# An antibody Fv against a putative pterin-4-alpha-carbinolamine dehydratase

The binder covers a surface of charged loops and small nonpolar patches on a putative pterin-4-alpha-carbinolamine dehydratase from Pseudomonadota. All structures and binding outcomes here are computed rather than measured.

Target: MSTALSEKTCSACRGGVPSLDTDEAGKLLAEVPEWQLNDDATLLSREFRFDNFRQAMTFAGQVGELAEEQGHHPVITFGWGFCRIETQTRKIHGLHENDFILAAKIDELLN

Starting design: VH: EVTLKESGPALVKPTQTLTLTCTFSGFLFVNPFEEIGWIRQPPGKALEWLANIYVEEEDDYNPSLKNRLTISKDTSKNQVVLTMTNMDPVDTATYYCARADRLNRWVWGQGTMVTVSS VL: DIQMTQSPSSLSASVGDRVTITCLASEDLNNHLAWYQQKPGKAPKLLIYAASRLDSGVPSRFSGSGSGTDYTLTISSLQPEDFATYYCQQYYRVPLTFGGGTKVEIK

Here is the predicted structure of the unmutated complex.
């Protein structure tokens, strides 16, 4: 029985490890179906919608604290009524399981 | 517009330490999806990767240059520095720095020629 | 280490010719493959990234194709300004490695 992504913890990534291929990324994407892959499957993103700036700002702060706790950091862009999260593992020039673990934990912030 | 420029000595004697500086503009090197690397090219020969530096990850080094390389950054000066110890005439090359964005699109500096001779 | 075998090492062609350059990787690259053009005395210029995507400003006569271990750069109609050396590069995993280059000479 596999552990749900949101229950895992991000781990250090070594540069000699290959990034996830399209099939591997697709399987993990099924666990975070509201997130999107870019065309090359090297970037994972989701835009969250809110009623105002304060809600977006509060959510961005929650994502930031989660990222610090996990040791894996996204780019967070927010403004009036939205927060967009992008994640990638630069060292491997693409996606790692960590990106999907972070995405799954971010989704749980709304529960 | 992203630009990078390499600077350092044109001539180094064998056994000396080479220090090269990459000064960049058009980005701040604070985005975790960016990386800066060093590549060299001996005259008339192929390109050889040396090292990568990241915003928040551990540096990567070409293992064939075993413990001779150190890469560091000073983001307040928009600079990345490469140090290579124990230079030898076979290290004579043009040295480039380059930056990749989140889509793996690399932009290269013009390069600086370093000659290692007595 | 991922070895990159590029062929041919050199070629001569006429303006208007279709030119094909191949790059074989010792491992599947998952399309983490770039093509560069380098003119004498100049830095490499990115042509293609992600195996098939043209970088901004690159003429449409350049195209990249392939997957897995086999990749190809094609120039559909060679122009005088295309005289250069071309390199493939993998960025799938460190150490990052380059092909040996293909020198294209215009007759």

Numbering is sequential along each chain. Binder residues are marked heavy or light, and all others are the target's. Each round modifies the best design so far and is compared with it; mutations carry forward only where stated.

## The Arg90 loop and its flanks

Round 1 combines heavy D60P with light R53K and Y92W. The original residues respectively form salt bridges to Lys91, pair with Asp39 and Asp40, and contact Pro18 and Ser19. With these mutations, the complex is predicted to be far less stable. No reliable pose emerges, though proline would remove a charge pair and might distort the backbone.

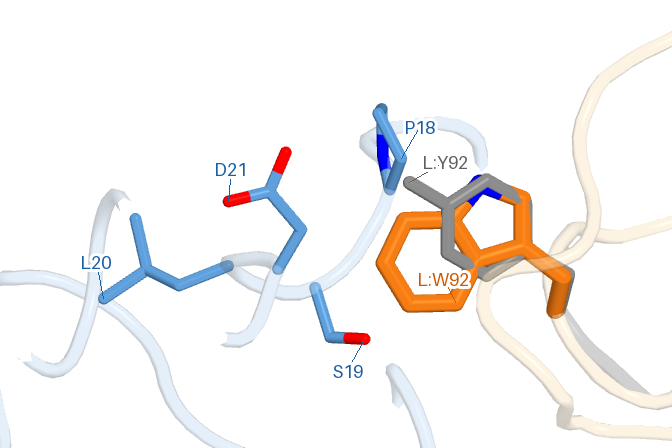
Light Y92W overlaid on the earlier pose near Pro18 and Ser19, with the old side chain gray, the new orange and target residues blue. Each close-up shows one of several predicted models, with close polar atoms joined by dashes; some don't hold up in repeat predictions, and the text doesn't count them.

Round 2 introduces heavy E35W and D60Y with light R53Y, replacing the salt-bridge partners of Arg90, Lys91 and Asp39/Asp40. The variant is expected to show much weaker binding. It cannot be placed with confidence, plausibly because bulky rings replace three complementary charges.

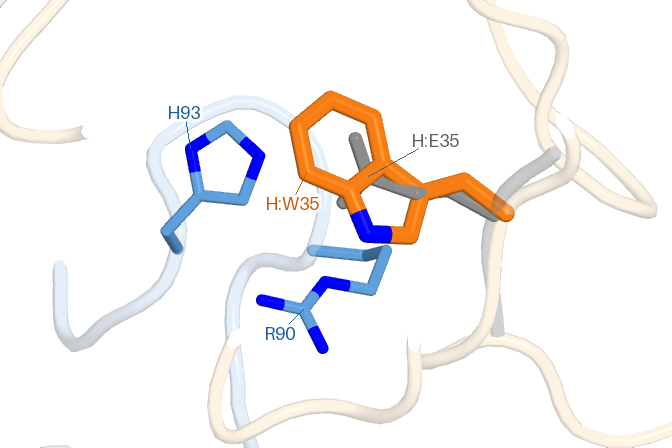
Heavy E35W overlaid on the earlier pose beside Arg90 and His93.

Round 3 makes heavy P32I, F33L and R102K. The proline touches Val75, the phenylalanine spans Leu43, Val75 and Glu86 through Gln88, and the arginine pairs with Glu86. The mutations strengthen predicted binding and are kept. Isoleucine adds His73 and Pro74, leucine packs against just Val75 and Gln88, and lysine preserves the salt bridge. The isoleucine's broader nonpolar contact may contribute.

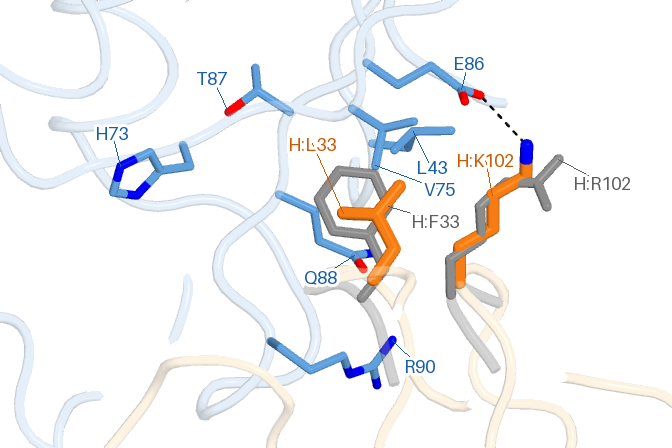
Heavy F33L and R102K near Leu43, Val75, Glu86 and Gln88.

Round 4 tests heavy L33N, E35L and N52Q. The leucine rests on Val75 and Gln88, the glutamate bonds to Arg90 and His93, and the asparagine grazes His93. As modelled, the variant probably binds less strongly. Glutamine gains a hydrogen bond to His93, apparently too little to offset the lost Arg90 salt bridge and reduced Val75 packing.

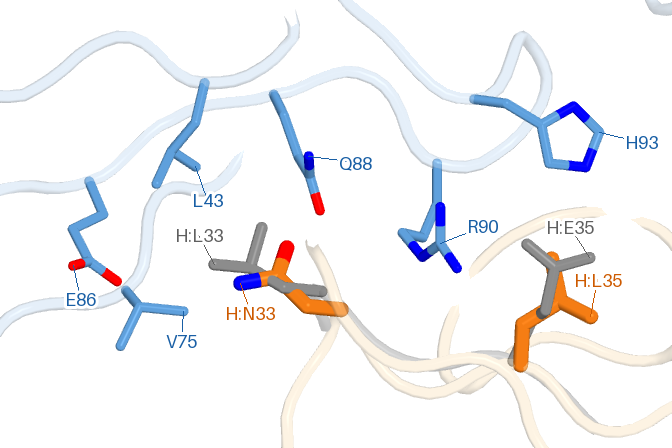
Heavy L33N and E35L near Val75, Arg90 and His93.

## Around Ser19, Leu43 and Glu86

Round 5 joins heavy F103L's counterpart site, through heavy L103F, with light H32R and Y92F. The leucine skims Asn38, the histidine bonds to Ser19 and His93, and the tyrosine lies against Pro18. The binder is predicted to hold the target more firmly, and all three carry forward. Heavy Phe103 reaches Leu43, light Arg32 bonds to Ser19 and the Leu20 backbone, and light Phe92 retains Pro18. The gains seem to outweigh several lost light-chain polar contacts.

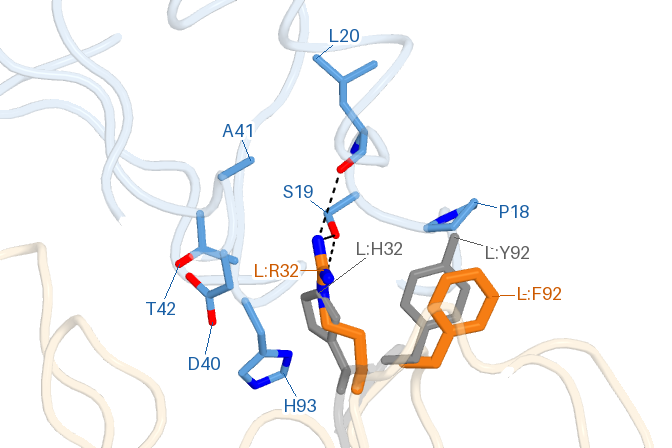
Light H32R and Y92F beside Pro18, Ser19 and Leu20.

Round 6 applies heavy I32P and K102E with light F92Y, at residues contacting His73 through Val75, Glu86 and Pro18, respectively. The resulting complex is computed to be less stable. Tyrosine keeps Pro18, but proline touches only Val75 and glutamate sits near Glu86, suggesting costs from reduced packing and charge repulsion.

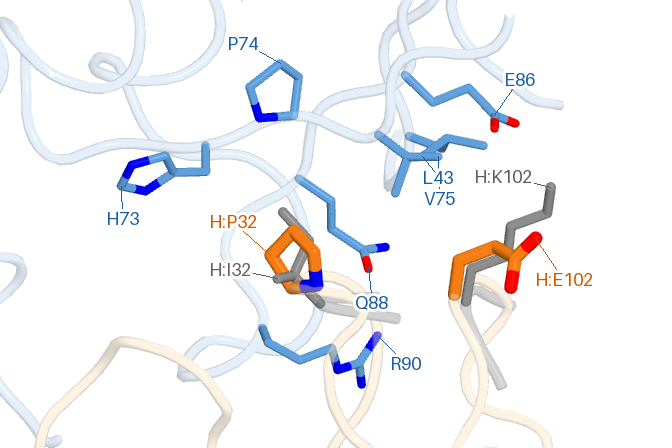
Heavy K102E and I32P near Glu86, His73 and Val75.

Round 7 brings heavy K102Y and F103Y with light R32K, whose predecessors engage Glu86, Leu43 and Ser19/Leu20. Weaker binding is expected. The tyrosines find hydrogen bonds to Thr42 and Asp39, which probably cannot repay losing the Glu86 salt bridge and the arginine's hydrogen bonds.

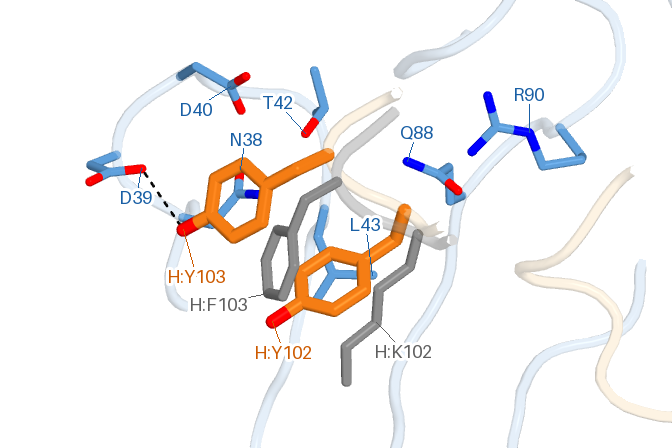
Heavy K102Y and F103Y near Asp39, Thr42 and Leu43.

Round 8 pairs heavy E34Q, at a residue brushing Arg90, with heavy F103H, at one covering Leu43. The pair leaves predicted binding about unchanged. Glutamine remains peripheral, while histidine's hydrogen bond to Asn38 may compensate for the lost packing.

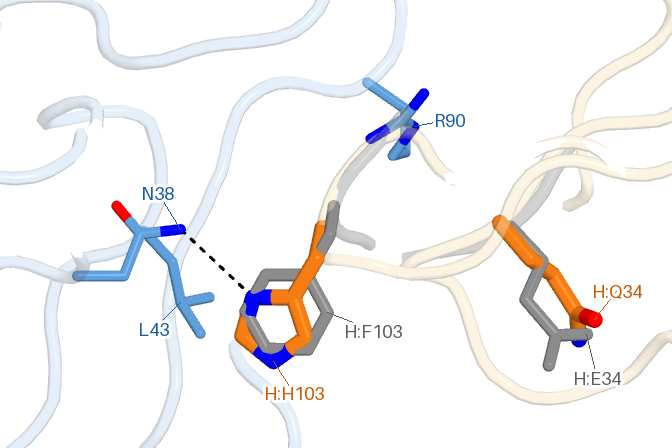
Heavy F103H and E34Q with Asn38, Leu43 and Arg90.

Round 9 makes heavy L33Q, D60E and F103M, where the old residues meet Val75/Gln88, Lys91 and Leu43. The modelled variant binds about as strongly. Glutamine bonds to Glu86, glutamate touches Lys91 without a salt bridge, and methionine shifts to Asn38, so gains and losses may cancel.

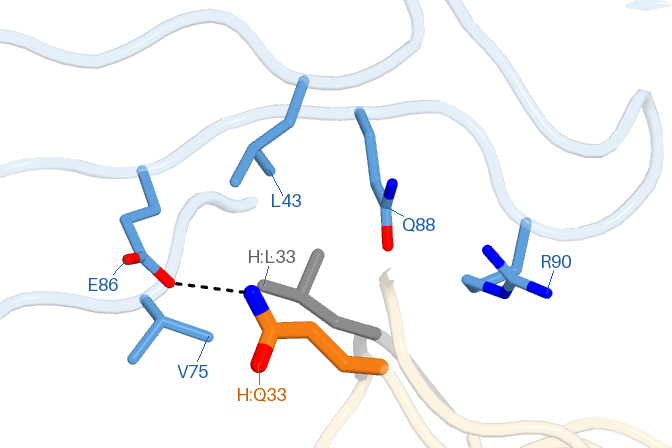
Heavy L33Q beside Val75, Glu86 and Gln88.

## His93 and the surrounding loops

Round 10 combines heavy E35W and E57D with light V94T. The glutamates bond to Arg90/His93 and the Lys91 backbone, respectively, and the valine grazes Gly16. The predicted hold on the target is far looser. Threonine bonds to Gly16, but salt bridges to Arg90 and Lys91 vanish, as do the hydrogen bonds of heavy Asn104. Tryptophan plausibly disrupts this polar network.

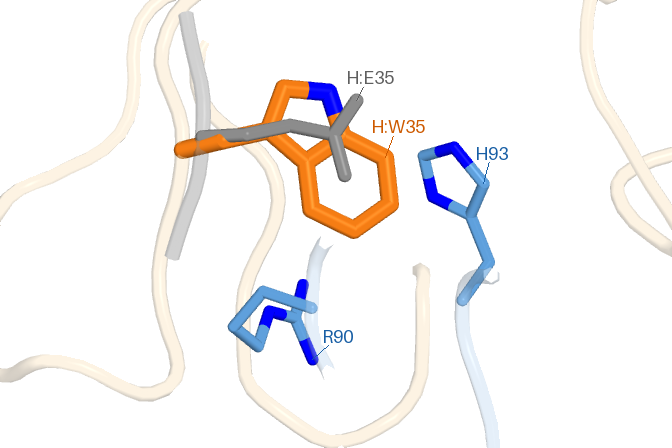
Heavy E35W against Arg90 and His93.

Round 11 introduces heavy N52F and N104R with light R32I. The first asparagine skims His93, the second bonds to Arg90 and His93, and the arginine bonds to Ser19 and Leu20. The complex is predicted to be much less stable. Without a dependable pose, crowding and repulsion from Arg90 remain conjectures.

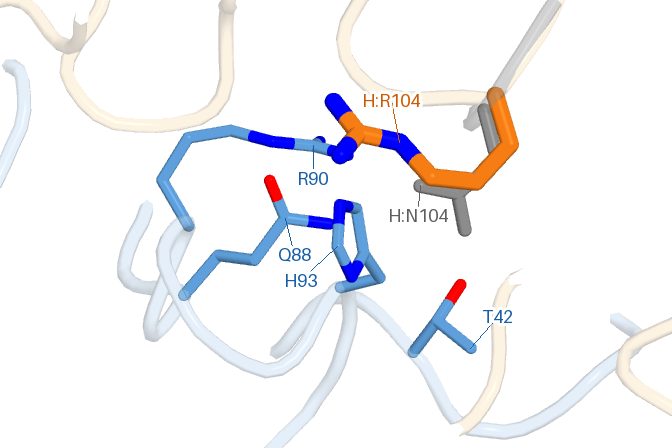
Heavy N104R overlaid on the earlier pose near Arg90 and His93.

Round 12 tests heavy K102E with light R32K and F92Y, altering the partners of Glu86, Ser19/Leu20 and Pro18. The variant is expected to show weaker binding. Tyrosine keeps Pro18, while glutamate faces Glu86 and lysine merely rests on Thr42. Repulsion and missing hydrogen bonds are likely causes.

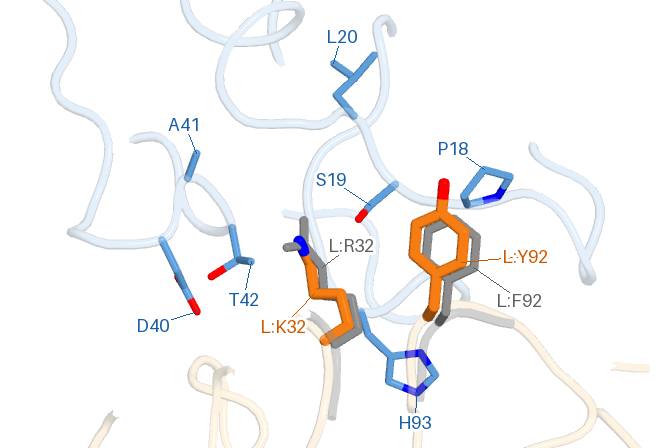
Light R32K and F92Y near Pro18, Ser19 and Thr42.

Round 13 makes heavy E58M, where the backbone bonds to Lys91, and heavy F103M, where the ring covers Leu43. Together they weaken computed binding. The backbone bond survives, and heavy Met103 moves to Asn38. Since round 9 tolerates that methionine, losing negative charge near Lys91 may matter more.

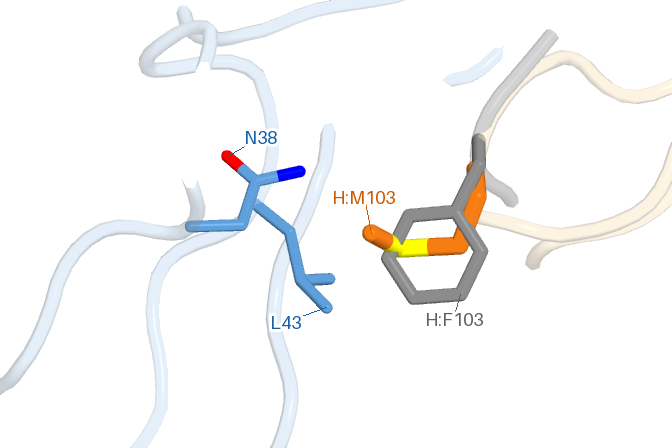
Heavy F103M with Asn38 and Leu43.

Round 14 applies heavy I32T and N104E with light R93L, replacing residues that contact His73 through Val75, Arg90/His93 and Gly16. As modelled, the variant probably binds less strongly. Glutamate pairs with Arg90 and leucine extends to Pro18, but threonine trades its packing for a bond to the His73 backbone. That trade and a lost His93 hydrogen bond may dominate.

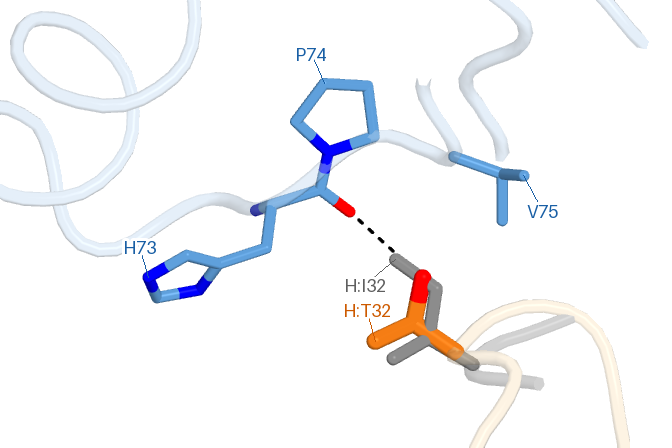
Heavy I32T beside His73, Pro74 and Val75.

Round 15 brings light R32N, R53Y and F92I, at the partners of Ser19/Leu20, Asp39 and Pro18. The binder is predicted to hold less firmly. Packing against Asp39 and Pro18 persists, which points to the lost Asp39 salt bridge and Ser19/Leu20 hydrogen bonds.

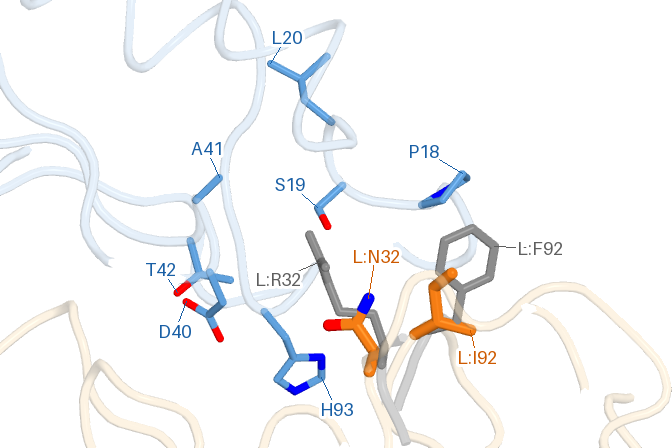
Light R32N and F92I near Pro18, Ser19 and Leu20.

Round 16 pairs heavy E35D, at the acid bonded to Arg90 and His93, with heavy R105K, at a residue lacking consistent target contact. The complex is predicted to be more stable, and both are kept. Aspartate retains both bonds, lysine still makes no lasting contact, light Arg32 gains Thr42, and light Tyr91 bonds to Asp40. The shorter acid may let the chains settle differently, but neither mutation is tested alone.

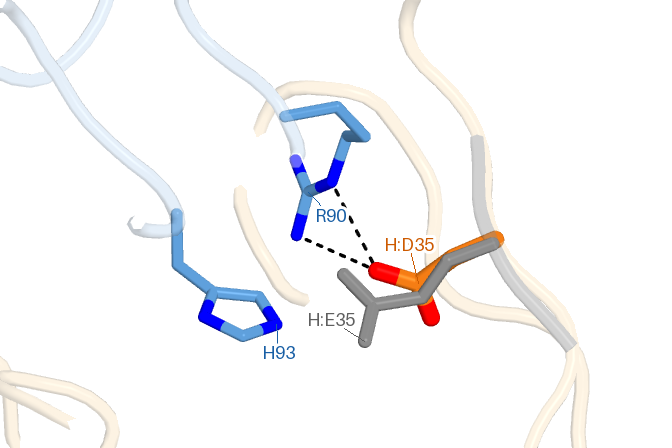
Heavy E35D beside Arg90 and His93.

## The whole interface

The best design comes from round 16, with a confidently modelled interface and far stronger predicted binding than the start. It carries heavy P32I, F33L, E35D, R102K, L103F and R105K, and light H32R and Y92F.

Final design: VH: EVTLKESGPALVKPTQTLTLTCTFSGFLFVNILEDIGWIRQPPGKALEWLANIYVEEEDDYNPSLKNRLTISKDTSKNQVVLTMTNMDPVDTATYYCARADKFNKWVWGQGTMVTVSS VL: DIQMTQSPSSLSASVGDRVTITCLASEDLNNRLAWYQQKPGKAPKLLIYAASRLDSGVPSRFSGSGSGTDYTLTISSLQPEDFATYYCQQYFRVPLTFGGGTKVEIK

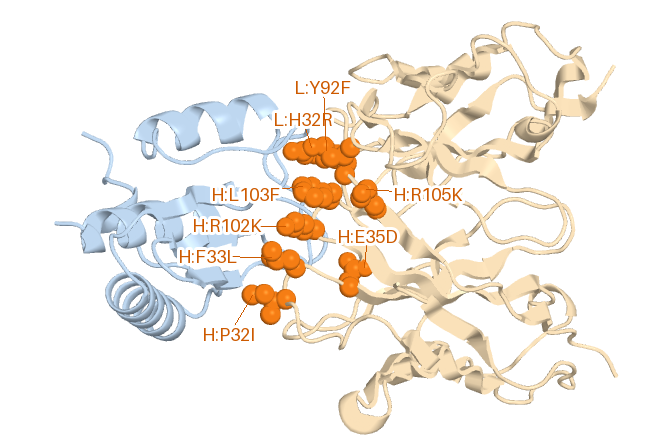
The final complex, with the target pale blue, the binder pale orange and side chains changed from the start as orange spheres.

Although grouped mutations leave individual roles tentative, the predictions favor a polar center around Arg90, Lys91 and His93, built from heavy Asp35, Glu57, Glu58, Asp60 and Asn104. Around it they favor positive charge, with heavy Lys102 facing Glu86, light Arg53 facing Asp39, and light Arg32 reaching Ser19 and Leu20. Nonpolar side chains suit heavy 32 and 33 over Val75 and light 92 over Pro18, while heavy 103 near Leu43 appears more permissive. They disfavor bulky or uncharged residues at heavy 35, an acid at heavy 102, and shorter replacements for light Arg32.